# Reworking a nanobody against a bacterial carrier domain

The target is a carrier domain-containing protein from Bacteria.

Target sequence: MEELLTKVRTAFQSAFSIDPQTVTIDTVPSDVPAWDSMGHVTLASSLEQAFGLTFDVDDLMAMEDVKSICRVVQSKLGQVQRA

Starting nanobody sequence: QVQLQESGGGLVQAGGSLRLSCAASGNTFSIVEYGWYRQAPGKERELVASIINEDVIEYADSVKGRFTISRDNAKNTVYLQMNSLKPEDTAVYYCAADDGLRPRRRGPGGEDFQYWGQGTQVTVSS

The two are predicted to dock like this:
């Protein structure tokens, strides 16, 4: 598996135009001003493009912080590869 | 169904080291996340370290720089290397795993992890 966090950071850069190195597993929405309800949708789209995934509503609701995003993405990648 | 078995616990003097192992068996191919939790007498269970894939690792602040989590997918085993042990590290250490079939939120004690081991006692004497 390629570096999961690195690709997630790139999606944050694409969605919010921020320095990807500022994004850590501890990062929460309050740390990122653009990460509001509209920004969440934008970020989800960037993640879908970066990983070749499609997220449903339950996936979006589970993405509460960067660590949770990593968990959701890895889970979805495992489902696609096994299918 | 996944079974987890911890090993490597024991009695050690302060400043010493232990390496815990957690062997996973059963349908382990789908395991996405492993975690180590600990519970000292009279305290709530707390996260020690967790690993998603190979590069998304979290440590409790109290163990950063002293403990290292790693996984060996070929052996279906996750490890916790514990260095510079302190009496405050005395606890039962539990291995937890989740197969990632549904994304899950984590509580502070890992309550929503799907699979748990029986625990291994670590005792650090002063």
């Amino acid at each position: 598996m390629e570096e999961l966090l690195t690709k997630v950071r790139t999606a944050f850069q694409s969605a919010f135009s921020i320095d990807p190195q500022t994004v850590t597993i501890d990062t929460v929405p309050s740390d990122v001003p653009a990460w509001d309800s509209m920004g969440h949708v934008t970020l989800a789209s960037s993640l879908e493009q970066a990983f070749g995934l499609t997220f449903d509503v339950d996936d979006l609701m589970a993405m509460e912080d960067v660590k949770s995003i990593c968990r959701v993405v890895q889970s979805k990648l495992g489902q696609v590869q096994r299918a | 169904q996944v079974q987890l078995q911890e090993s490597g616990g024991g009695l050690v003097q302060a400043g010493g080291s232990l390496r815990l192992s957690c062997a996973a068996s059963g349908n382990t191919f789908s395991i996405v996340e492993y975690g180590w939790y600990r519970q000292a007498p009279g305290k709530e269970r707390e996260l020690v370290a967790s690993i998603i894939n190979e590069d998304v690792i979290e440590y409790a602040d109290s163990v950063k720089g002293r403990f290292t989590i790693s996984r060996d997918n070929a052996k279906n085993t996750v490890y916790l290397q514990m260095n510079s042990l302190k009496p405050e590290d005395t606890a039962v250490y539990y291995c937890a795993a989740d197969d990632g079939l549904r994304p899950r939120r984590r509580g502070p004690g890992g309550e929503d992890f799907q699979y748990w081991g029986q625990g291994t006692q670590v005792t650090v004497s002063s």

No laboratory measurements stand behind what follows; every structure and every binding outcome is a computational prediction.

## Trial 1: Leu101→Tyr

Residue 101, counting straight along the nanobody chain, lies in CDR3, the longest binding loop. The starting design has no reliable modelled placement on the target, so there are no trustworthy contacts to describe for the binder's Leu101.

The interface with the target after Leu101→Tyr is predicted to be plausibly more stable, and this variant becomes the baseline. The binder's Tyr101 makes only slight contact with the target's Ser75 and Gln79. Tyrosine offers both an aromatic ring and a polar group, which may suit these polar neighbours better than leucine does.

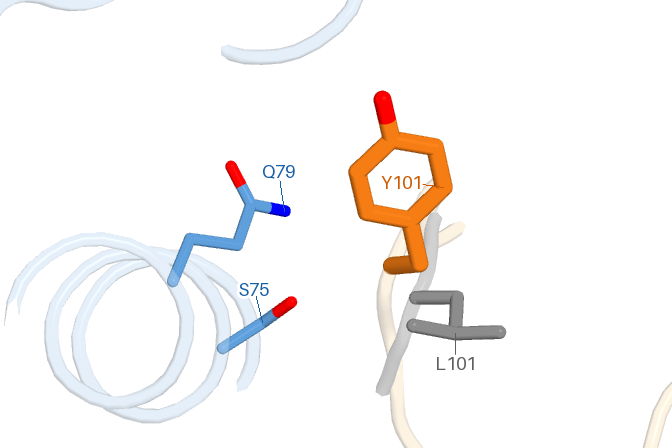
Close-up of Leu101→Tyr near target residues Ser75 and Gln79, with the old side chain in gray, the new one in orange and the target's residues in blue. These views use one predicted model apiece and draw its polar contacts as dashes; the text goes by what most predictions agree on, which may be fewer bonds.

## Trial 2: Ser30→Arg + Arg102→Lys + Pro103→Val

In the baseline, the binder's Ser30 in CDR1 brushes the target's Arg82. In CDR3, Arg102 has no lasting contact, while Pro103 lightly touches the target's Ala62, Arg71 and Val72.

Modelled in complex with the target, the triple variant is seemingly no different as a binder, so the baseline stays. Arg30 loses the touch on Arg82, plausibly because the two positive charges repel. Lys102 forms salt bridges with the target's Asp56 and Asp58, and Val103 rests on Arg71. Nearby, the binder's Arg104 settles against Met61 and Ala62, and the backbone of Asp99 hydrogen-bonds to Ser75. The contacts don't explain why these additions bring no predicted gain.

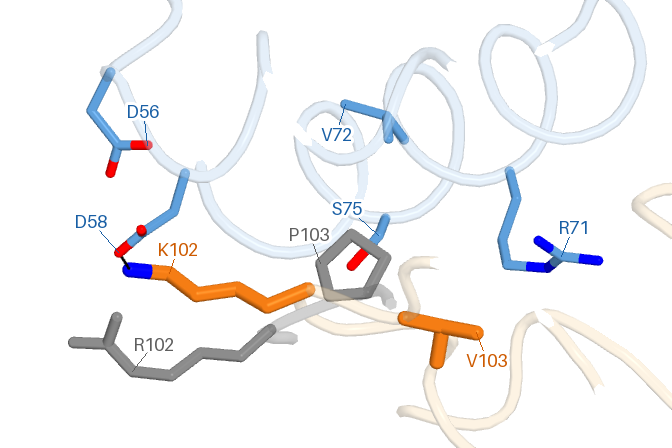
Close-up of Arg102→Lys and Pro103→Val, with target residues Asp56, Asp58, Arg71, Val72 and Ser75.

## Trial 3: Phe29→Ser + Tyr34→Thr

Both positions are in CDR1, and neither the binder's Phe29 nor its Tyr34 has a lasting contact with the target in the baseline.

Once Phe29→Ser + Tyr34→Thr is introduced, the predicted interaction between this binder and the target strengthens. The double variant is the new baseline. Ser29 now lightly touches the target's Arg82, while Thr34 still makes no steady contact. A small polar residue may sit more comfortably beside a charged arginine than a large aromatic one, but the trial can't say which replacement matters.

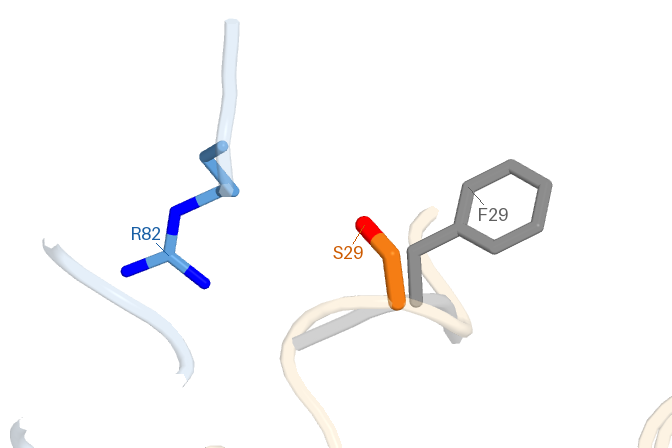
Close-up of Phe29→Ser beside target residue Arg82.

## Trial 4: Glu58→Asp

The binder's Glu58 in CDR2 forms a salt bridge with the target's Lys67 and lies against Ile25. It also sits close to Asp26, where like charges should repel.

Here's what Glu58→Asp does to this binder: it lowers predicted affinity, and the baseline is kept. Asp58 holds on to the salt bridge, the contact with Ile25 and the awkward closeness to Asp26, and even rests on Lys67 as well. Aspartate carries the same charge on a shorter side chain, but these contacts don't show why that should cost anything.

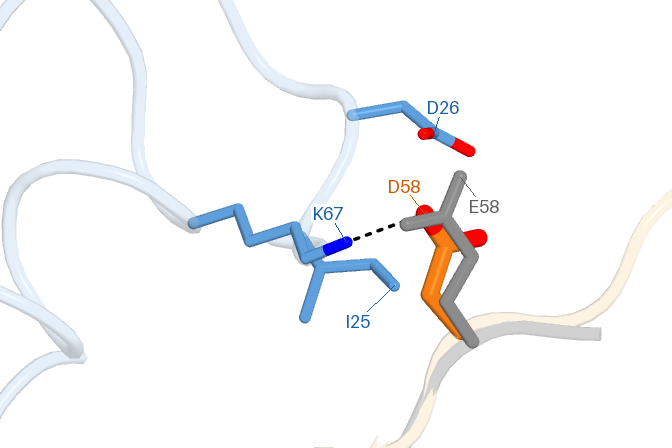
Close-up of Glu58→Asp, with target residues Ile25, Asp26 and Lys67.

## Trial 5: Ser30→Asn + Thr34→Tyr + Val56→Ile

In CDR1, the binder's Ser30 grazes the target's Arg82 and Thr34 has no steady contact. Val56, in CDR2, nestles against the target's Leu4, Leu5 and Cys70.

If Ser30→Asn + Thr34→Tyr + Val56→Ile is engineered into this binder, the target is predicted to find it a much looser partner. The baseline is unchanged. The model no longer places the binder reliably, so no new contacts can be read. All three replacements add bulk, which may be hard to fit, but the blame can't be divided among them.

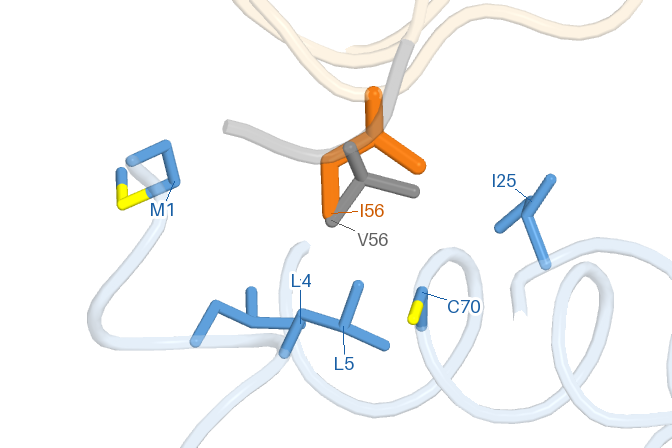
Close-up of Val56→Ile, with target residues Met1, Leu4, Leu5, Ile25 and Cys70.

## Trial 6: Ser50→Asn

The binder's Ser50, at the start of CDR2, hydrogen-bonds to the target's Lys67.

Ser50→Asn within the binding region of the binder is predicted to strongly disfavor binding to the target, and the baseline stands. The variant has no dependable placement. Asparagine is also polar, so its larger size is the likelier problem.

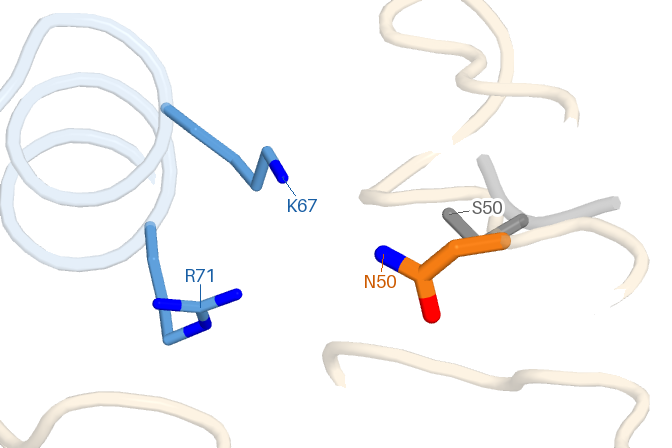
Close-up of Ser50→Asn, with target residues Lys67 and Arg71.

## Trial 7: Asn53→Gly

In CDR2, the side chain of the binder's Asn53 hydrogen-bonds to the backbone of the target's Glu2 and rests on Leu4.

The interface with the target after Asn53→Gly is predicted to be plausibly less stable, so the baseline remains. Gly53 merely brushes Gln74. Around it, the binder's Asp55 loses its packing on Leu4 and its hydrogen bond to the backbone of Leu5, and Val56 comes away from Leu5. Ile52 gains contact with Cys70. Glycine has no side chain with which to replace what asparagine did, a likely reason for the loss.

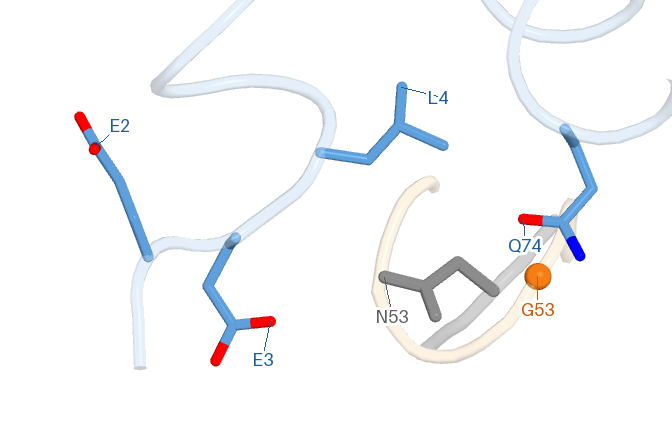
Close-up of Asn53→Gly, with target residues Glu2, Glu3, Leu4 and Gln74.

## Trial 8: Glu33→Trp + Val56→Phe + Arg106→Trp

The binder's Glu33 in CDR1 forms salt bridges with the target's Lys67 and Arg71. Val56 sits against Leu4, Leu5 and Cys70. Arg106 in CDR3 lies near Arg71, positive facing positive.

Modelled in complex with the target, this triple variant is seemingly a far weaker binder, and the baseline carries on. No trustworthy placement emerges. Tryptophan is uncharged and cannot replace Glu33's salt bridges, which probably hurts, though the other replacements may contribute too.

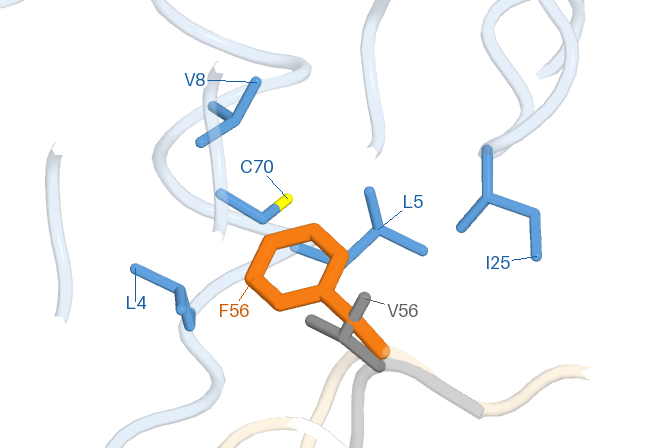
Close-up of Val56→Phe, laid onto the earlier design's pose, with target residues Leu4, Leu5, Val8, Ile25 and Cys70.

## Trial 9: Ser29→Ala + Val56→Pro

The binder's Ser29 lightly touches the target's Arg82, and Val56 packs against Leu4, Leu5 and Cys70.

Once Ser29→Ala + Val56→Pro is introduced, the predicted interaction between this binder and the target weakens severely. The baseline is retained. The model finds no reliable placement. Proline is more rigid than valine and may not suit the loop here, but the pair leaves each replacement's share unknown.

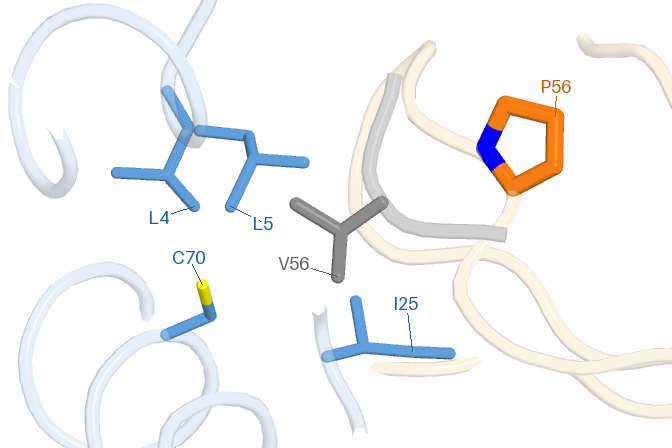
Close-up of Val56→Pro, laid onto the earlier design's pose, with target residues Leu4, Leu5, Ile25 and Cys70.

## Trial 10: Ile52→Gln + Asp55→Leu

Both residues belong to CDR2. The binder's Ile52 lies against the target's Lys67, Arg71 and Gln74. The side chain of Asp55 hydrogen-bonds to the backbone of Leu4 and Leu5 and rests on Glu3 and Leu4, despite the like charge of Glu3.

Here's what Ile52→Gln + Asp55→Leu does to this binder: it lowers predicted affinity drastically, leaving the baseline in place. The binder's position on the target becomes uncertain. Leucine's side chain cannot form Asp55's hydrogen bonds, a plausible part of the loss.

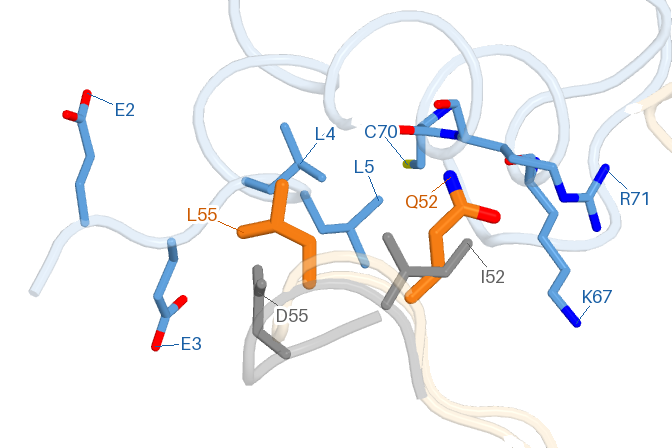
Close-up of Ile52→Gln and Asp55→Leu, laid onto the earlier design's pose, with target residues Glu2, Glu3, Leu4, Leu5, Lys67, Cys70 and Arg71.

## Trial 11: Asp55→Glu

This replacement tests the same Asp55, with its hydrogen bonds to the backbone of the target's Leu4 and Leu5, while keeping the negative charge.

If Asp55→Glu is engineered into this binder, the target is predicted to find it a far looser partner, and the baseline stays put. Glu55 still rests on Glu3, like charges together, but loses the hydrogen bonds and the contact with Leu4. The binder's Asn53 shifts from Leu4 to Gln74, Val56 leaves Leu5, and Arg106 moves onto Arg71. The longer side chain probably cannot fit in the same way.

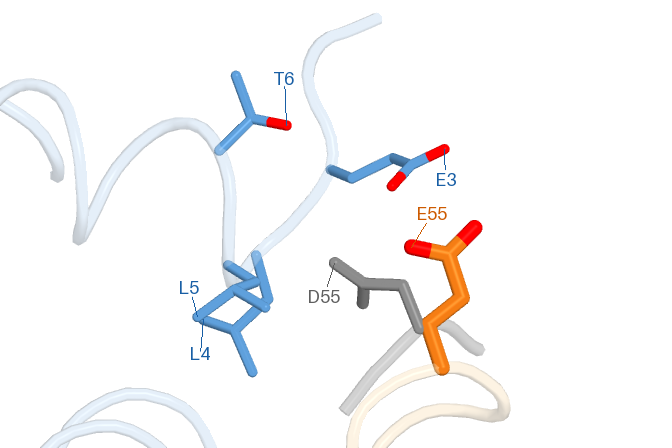
Close-up of Asp55→Glu, with target residues Glu3, Leu4, Leu5 and Thr6.

## Trial 12: Ile52→Phe + Gly100→Asn + Pro103→Val

The binder's Ile52 rests on the target's Lys67, Arg71 and Gln74. In CDR3, Gly100 just reaches Ser75, and Pro103 has no steady contact in this baseline.

Ile52→Phe + Gly100→Asn + Pro103→Val within the binding region of the binder is predicted to strongly disfavor binding to the target. The baseline holds. The variant cannot be placed with confidence. Phenylalanine and asparagine are both bulkier than what they replace, so crowding is possible, but no single replacement can be blamed.

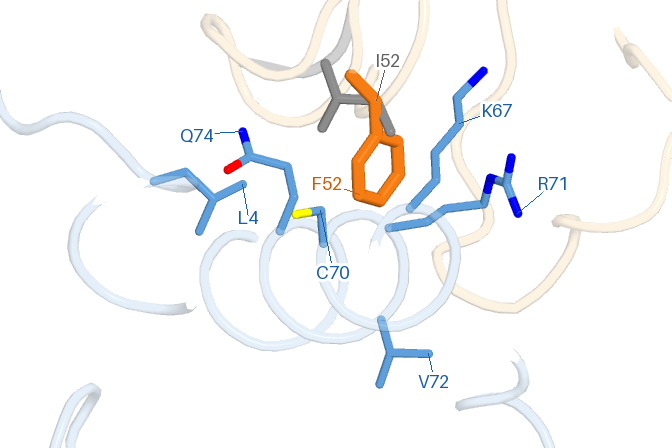
Close-up of Ile52→Phe, laid onto the earlier design's pose, with target residues Leu4, Lys67, Cys70, Arg71, Val72 and Gln74.

## Trial 13: Gly100→Met

Here the binder's Gly100, which slightly touches the target's Ser75, is replaced alone.

The interface with the target after Gly100→Met is predicted to be plausibly far less stable, and the baseline is not replaced. The model offers no dependable placement. Methionine puts a long side chain where there was none, so lack of room is a reasonable inference.

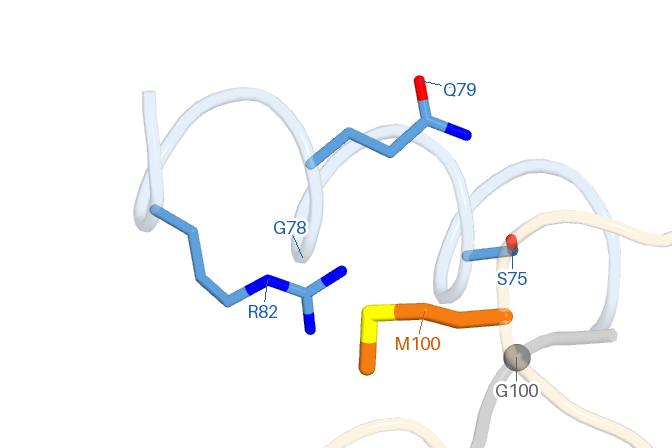
Close-up of Gly100→Met, with target residues Ser75, Gly78, Gln79 and Arg82.

## Trial 14: Asn53→Asp

The binder's Asn53 hydrogen-bonds to the backbone of the target's Glu2 and sits on Leu4. Aspartate is almost the same size but negatively charged.

Modelled in complex with the target, the Asn53→Asp variant is seemingly a weaker binder, so the baseline persists. Asp53 stays against Leu4 but loses the bond to Glu2. The binder's Asp55 trades its packing on Leu4 for Leu5 and hydrogen-bonds to the backbone of Thr6, while the backbone of Ile52 hydrogen-bonds to Gln74. A new negative charge near the acidic Glu2 is likely unwelcome.

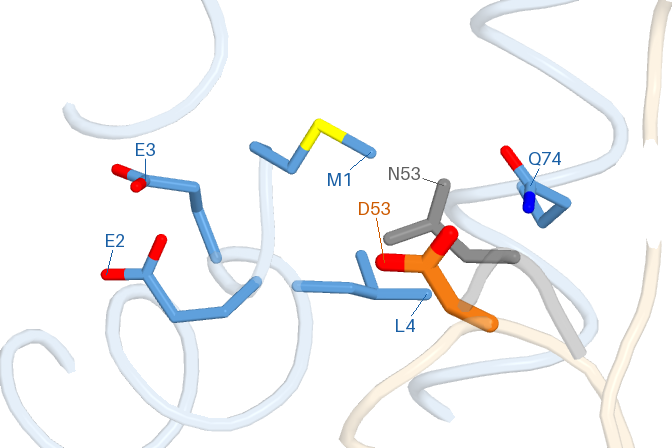
Close-up of Asn53→Asp, with target residues Met1, Glu2, Glu3, Leu4 and Gln74.

## Trial 15: Asp55→Phe + Arg106→Gly

The binder's Asp55 again brings its hydrogen bonds to the backbone of the target's Leu4 and Leu5. Arg106 sits near the like-charged Arg71.

Once Asp55→Phe + Arg106→Gly is introduced, the predicted interaction between this binder and the target weakens greatly. The baseline is untouched. No reliable placement remains. Removing Arg106 also removes a like-charge clash, yet that doesn't rescue the pair; phenylalanine's inability to replace Asp55's hydrogen bonds may be one cause.

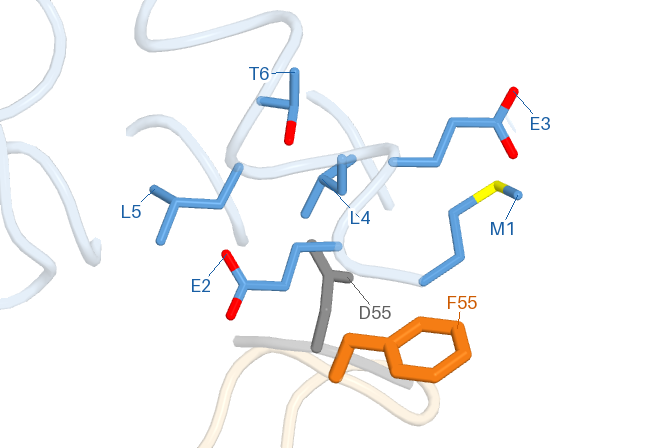
Close-up of Asp55→Phe, with target residues Met1, Glu2, Glu3, Leu4, Leu5 and Thr6.

## Trial 16: Ser30→Thr + Asp55→Arg + Arg102→Gln

The binder's Ser30 brushes the target's Arg82, Arg102 grazes Ala62, and Asp55 holds the backbone of Leu4 and Leu5 while sitting close to Glu3.

Here's what Ser30→Thr + Asp55→Arg + Arg102→Gln does to this binder: it lowers predicted affinity sharply, and the baseline goes on as before. The modelled placement is unreliable. A positive residue 55 might be expected to please Glu3, but arginine is much larger than aspartate and may not fit. The other replacements cloud the picture.

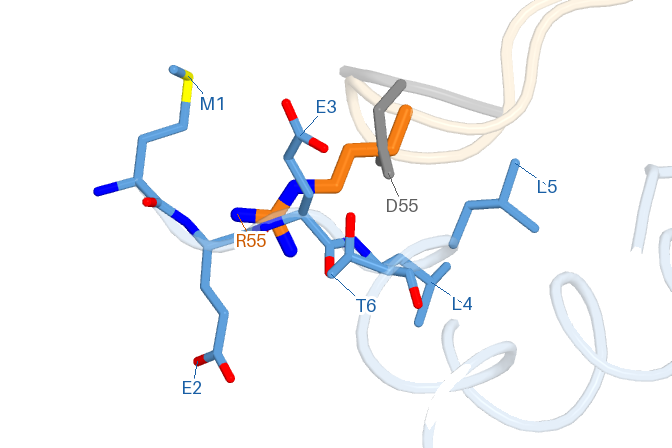
Close-up of Asp55→Arg, laid onto the earlier design's pose, with target residues Met1, Glu2, Glu3, Leu4, Leu5 and Thr6.

## Trial 17: Ile57→Tyr + Pro103→Gly

The binder's Ile57, in CDR2, makes slight contact with the target's Ile25. Pro103 has no steady contact.

If Ile57→Tyr + Pro103→Gly is engineered into this binder, the target is predicted to find it a much looser partner, so the baseline survives. Tyr57 still only grazes Ile25, and Gly103 touches nothing steadily. The binder's Arg104 gains a salt bridge with Glu64 and contact with Ala62, and Glu58 rests on Lys67, while Val56 leaves Leu5. These contacts don't account for so large a drop.

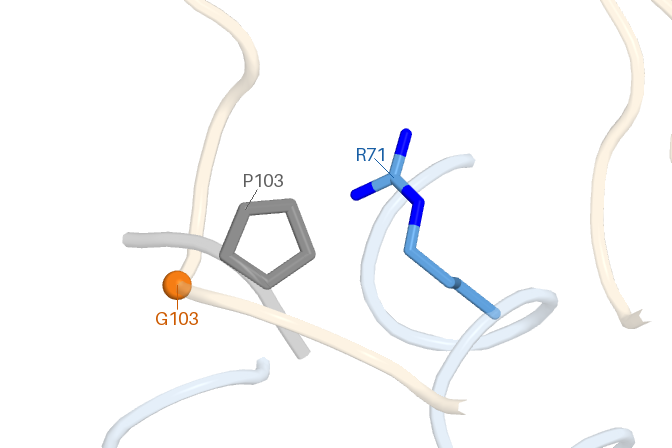
Close-up of Pro103→Gly, with target residue Arg71.

## Trial 18: Ile57→Leu + Glu58→Asp + Gln114→Arg

The binder's Ile57 touches the target's Ile25 lightly. Glu58 pairs with Lys67 and lies on Ile25, near Asp26. Gln114, late in CDR3, has no steady contact.

Ile57→Leu + Glu58→Asp + Gln114→Arg within the binding region of the binder is predicted to favor binding to the target, and the triple variant becomes the baseline. Leu57 keeps the light touch on Ile25, Asp58 keeps the salt bridge and also rests on Lys67, and Arg114 makes no steady contact. Elsewhere, the binder's Ile52 reaches Cys70 and Asp55 reaches Glu2. Asp58 alone was predicted to be harmful in Trial 4, so its effect seems to depend on its company; which partner helps is unresolved.

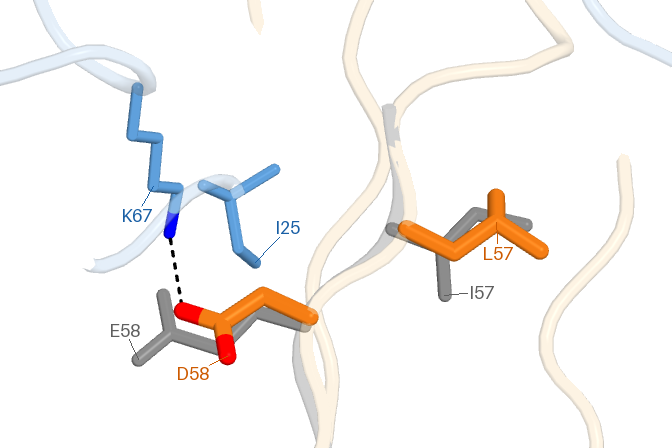
Close-up of Ile57→Leu and Glu58→Asp, with target residues Ile25 and Lys67.

## Trial 19: Ile52→Lys + Asp58→Tyr + Arg105→Met

The binder's Ile52 now rests on the target's Lys67, Cys70, Arg71 and Gln74. Asp58 pairs with Lys67, and Arg105 in CDR3 grazes Glu64.

The interface with the target after Ile52→Lys + Asp58→Tyr + Arg105→Met is predicted to be plausibly far less stable, and the baseline keeps its place. No dependable placement is found. Lys52 would bring positive charge towards Lys67 and Arg71, while Tyr58 cannot keep the salt bridge. Both probably hurt, though their shares are unknown.

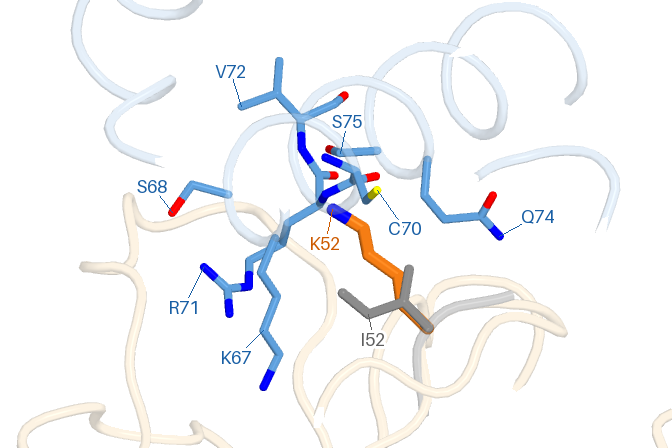
Close-up of Ile52→Lys, laid onto the earlier design's pose, with target residues Lys67, Ser68, Cys70, Arg71, Val72, Gln74 and Ser75.

## The design that comes out ahead

The best design is the Trial 18 variant, which combines Leu101→Tyr, Phe29→Ser, Tyr34→Thr, Ile57→Leu, Glu58→Asp and Gln114→Arg. It is predicted to bind far better than the starting design, and its modelled placement is now confident.

Final nanobody sequence: QVQLQESGGGLVQAGGSLRLSCAASGNTSSIVETGWYRQAPGKERELVASIINEDVLDYADSVKGRFTISRDNAKNTVYLQMNSLKPEDTAVYYCAADDGYRPRRRGPGGEDFRYWGQGTQVTVSS

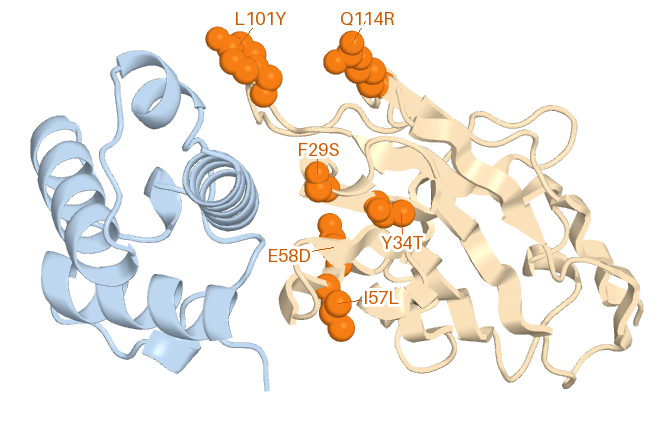
The whole final complex, with the target in pale blue, the binder in pale orange, and the side chains that differ from the start as orange spheres.

## What this target wants from a binder

The predictions favor a CDR2 loop that combines small polar, acidic and modest greasy side chains. Position 55 is the most demanding: aspartate reaches the backbone around the target's Leu4 and Leu5, and even glutamate, tried alone, is predicted to be far worse. Position 53 favors asparagine over both glycine and aspartate, and position 50 favors serine over asparagine.

Positions 52 and 56 favor isoleucine and valine, which cover Leu4, Cys70 and the helix carrying Lys67 and Arg71. Every alternative tried there fared far worse, but always alongside other replacements, so the preference is likely rather than proven.

Lys67 and Arg71 call for negative partners. Glu33 and an acid at position 58 supply them, and the replacements that removed either charge came in losing combinations. The choice between glutamate and aspartate at 58 depends on the surrounding sequence.

In CDR3, tyrosine is favored over leucine at 101, and glycine at 100 is best left alone, since methionine there is predicted to be very costly. In CDR1, serine at 29 and threonine at 34 were favored as a pair.

What to avoid, then, is bulk at positions 50 and 100, extra negative charge at 53, and any change to Asp55. New contacts alone are a poor guide: some variants gained salt bridges without any predicted improvement.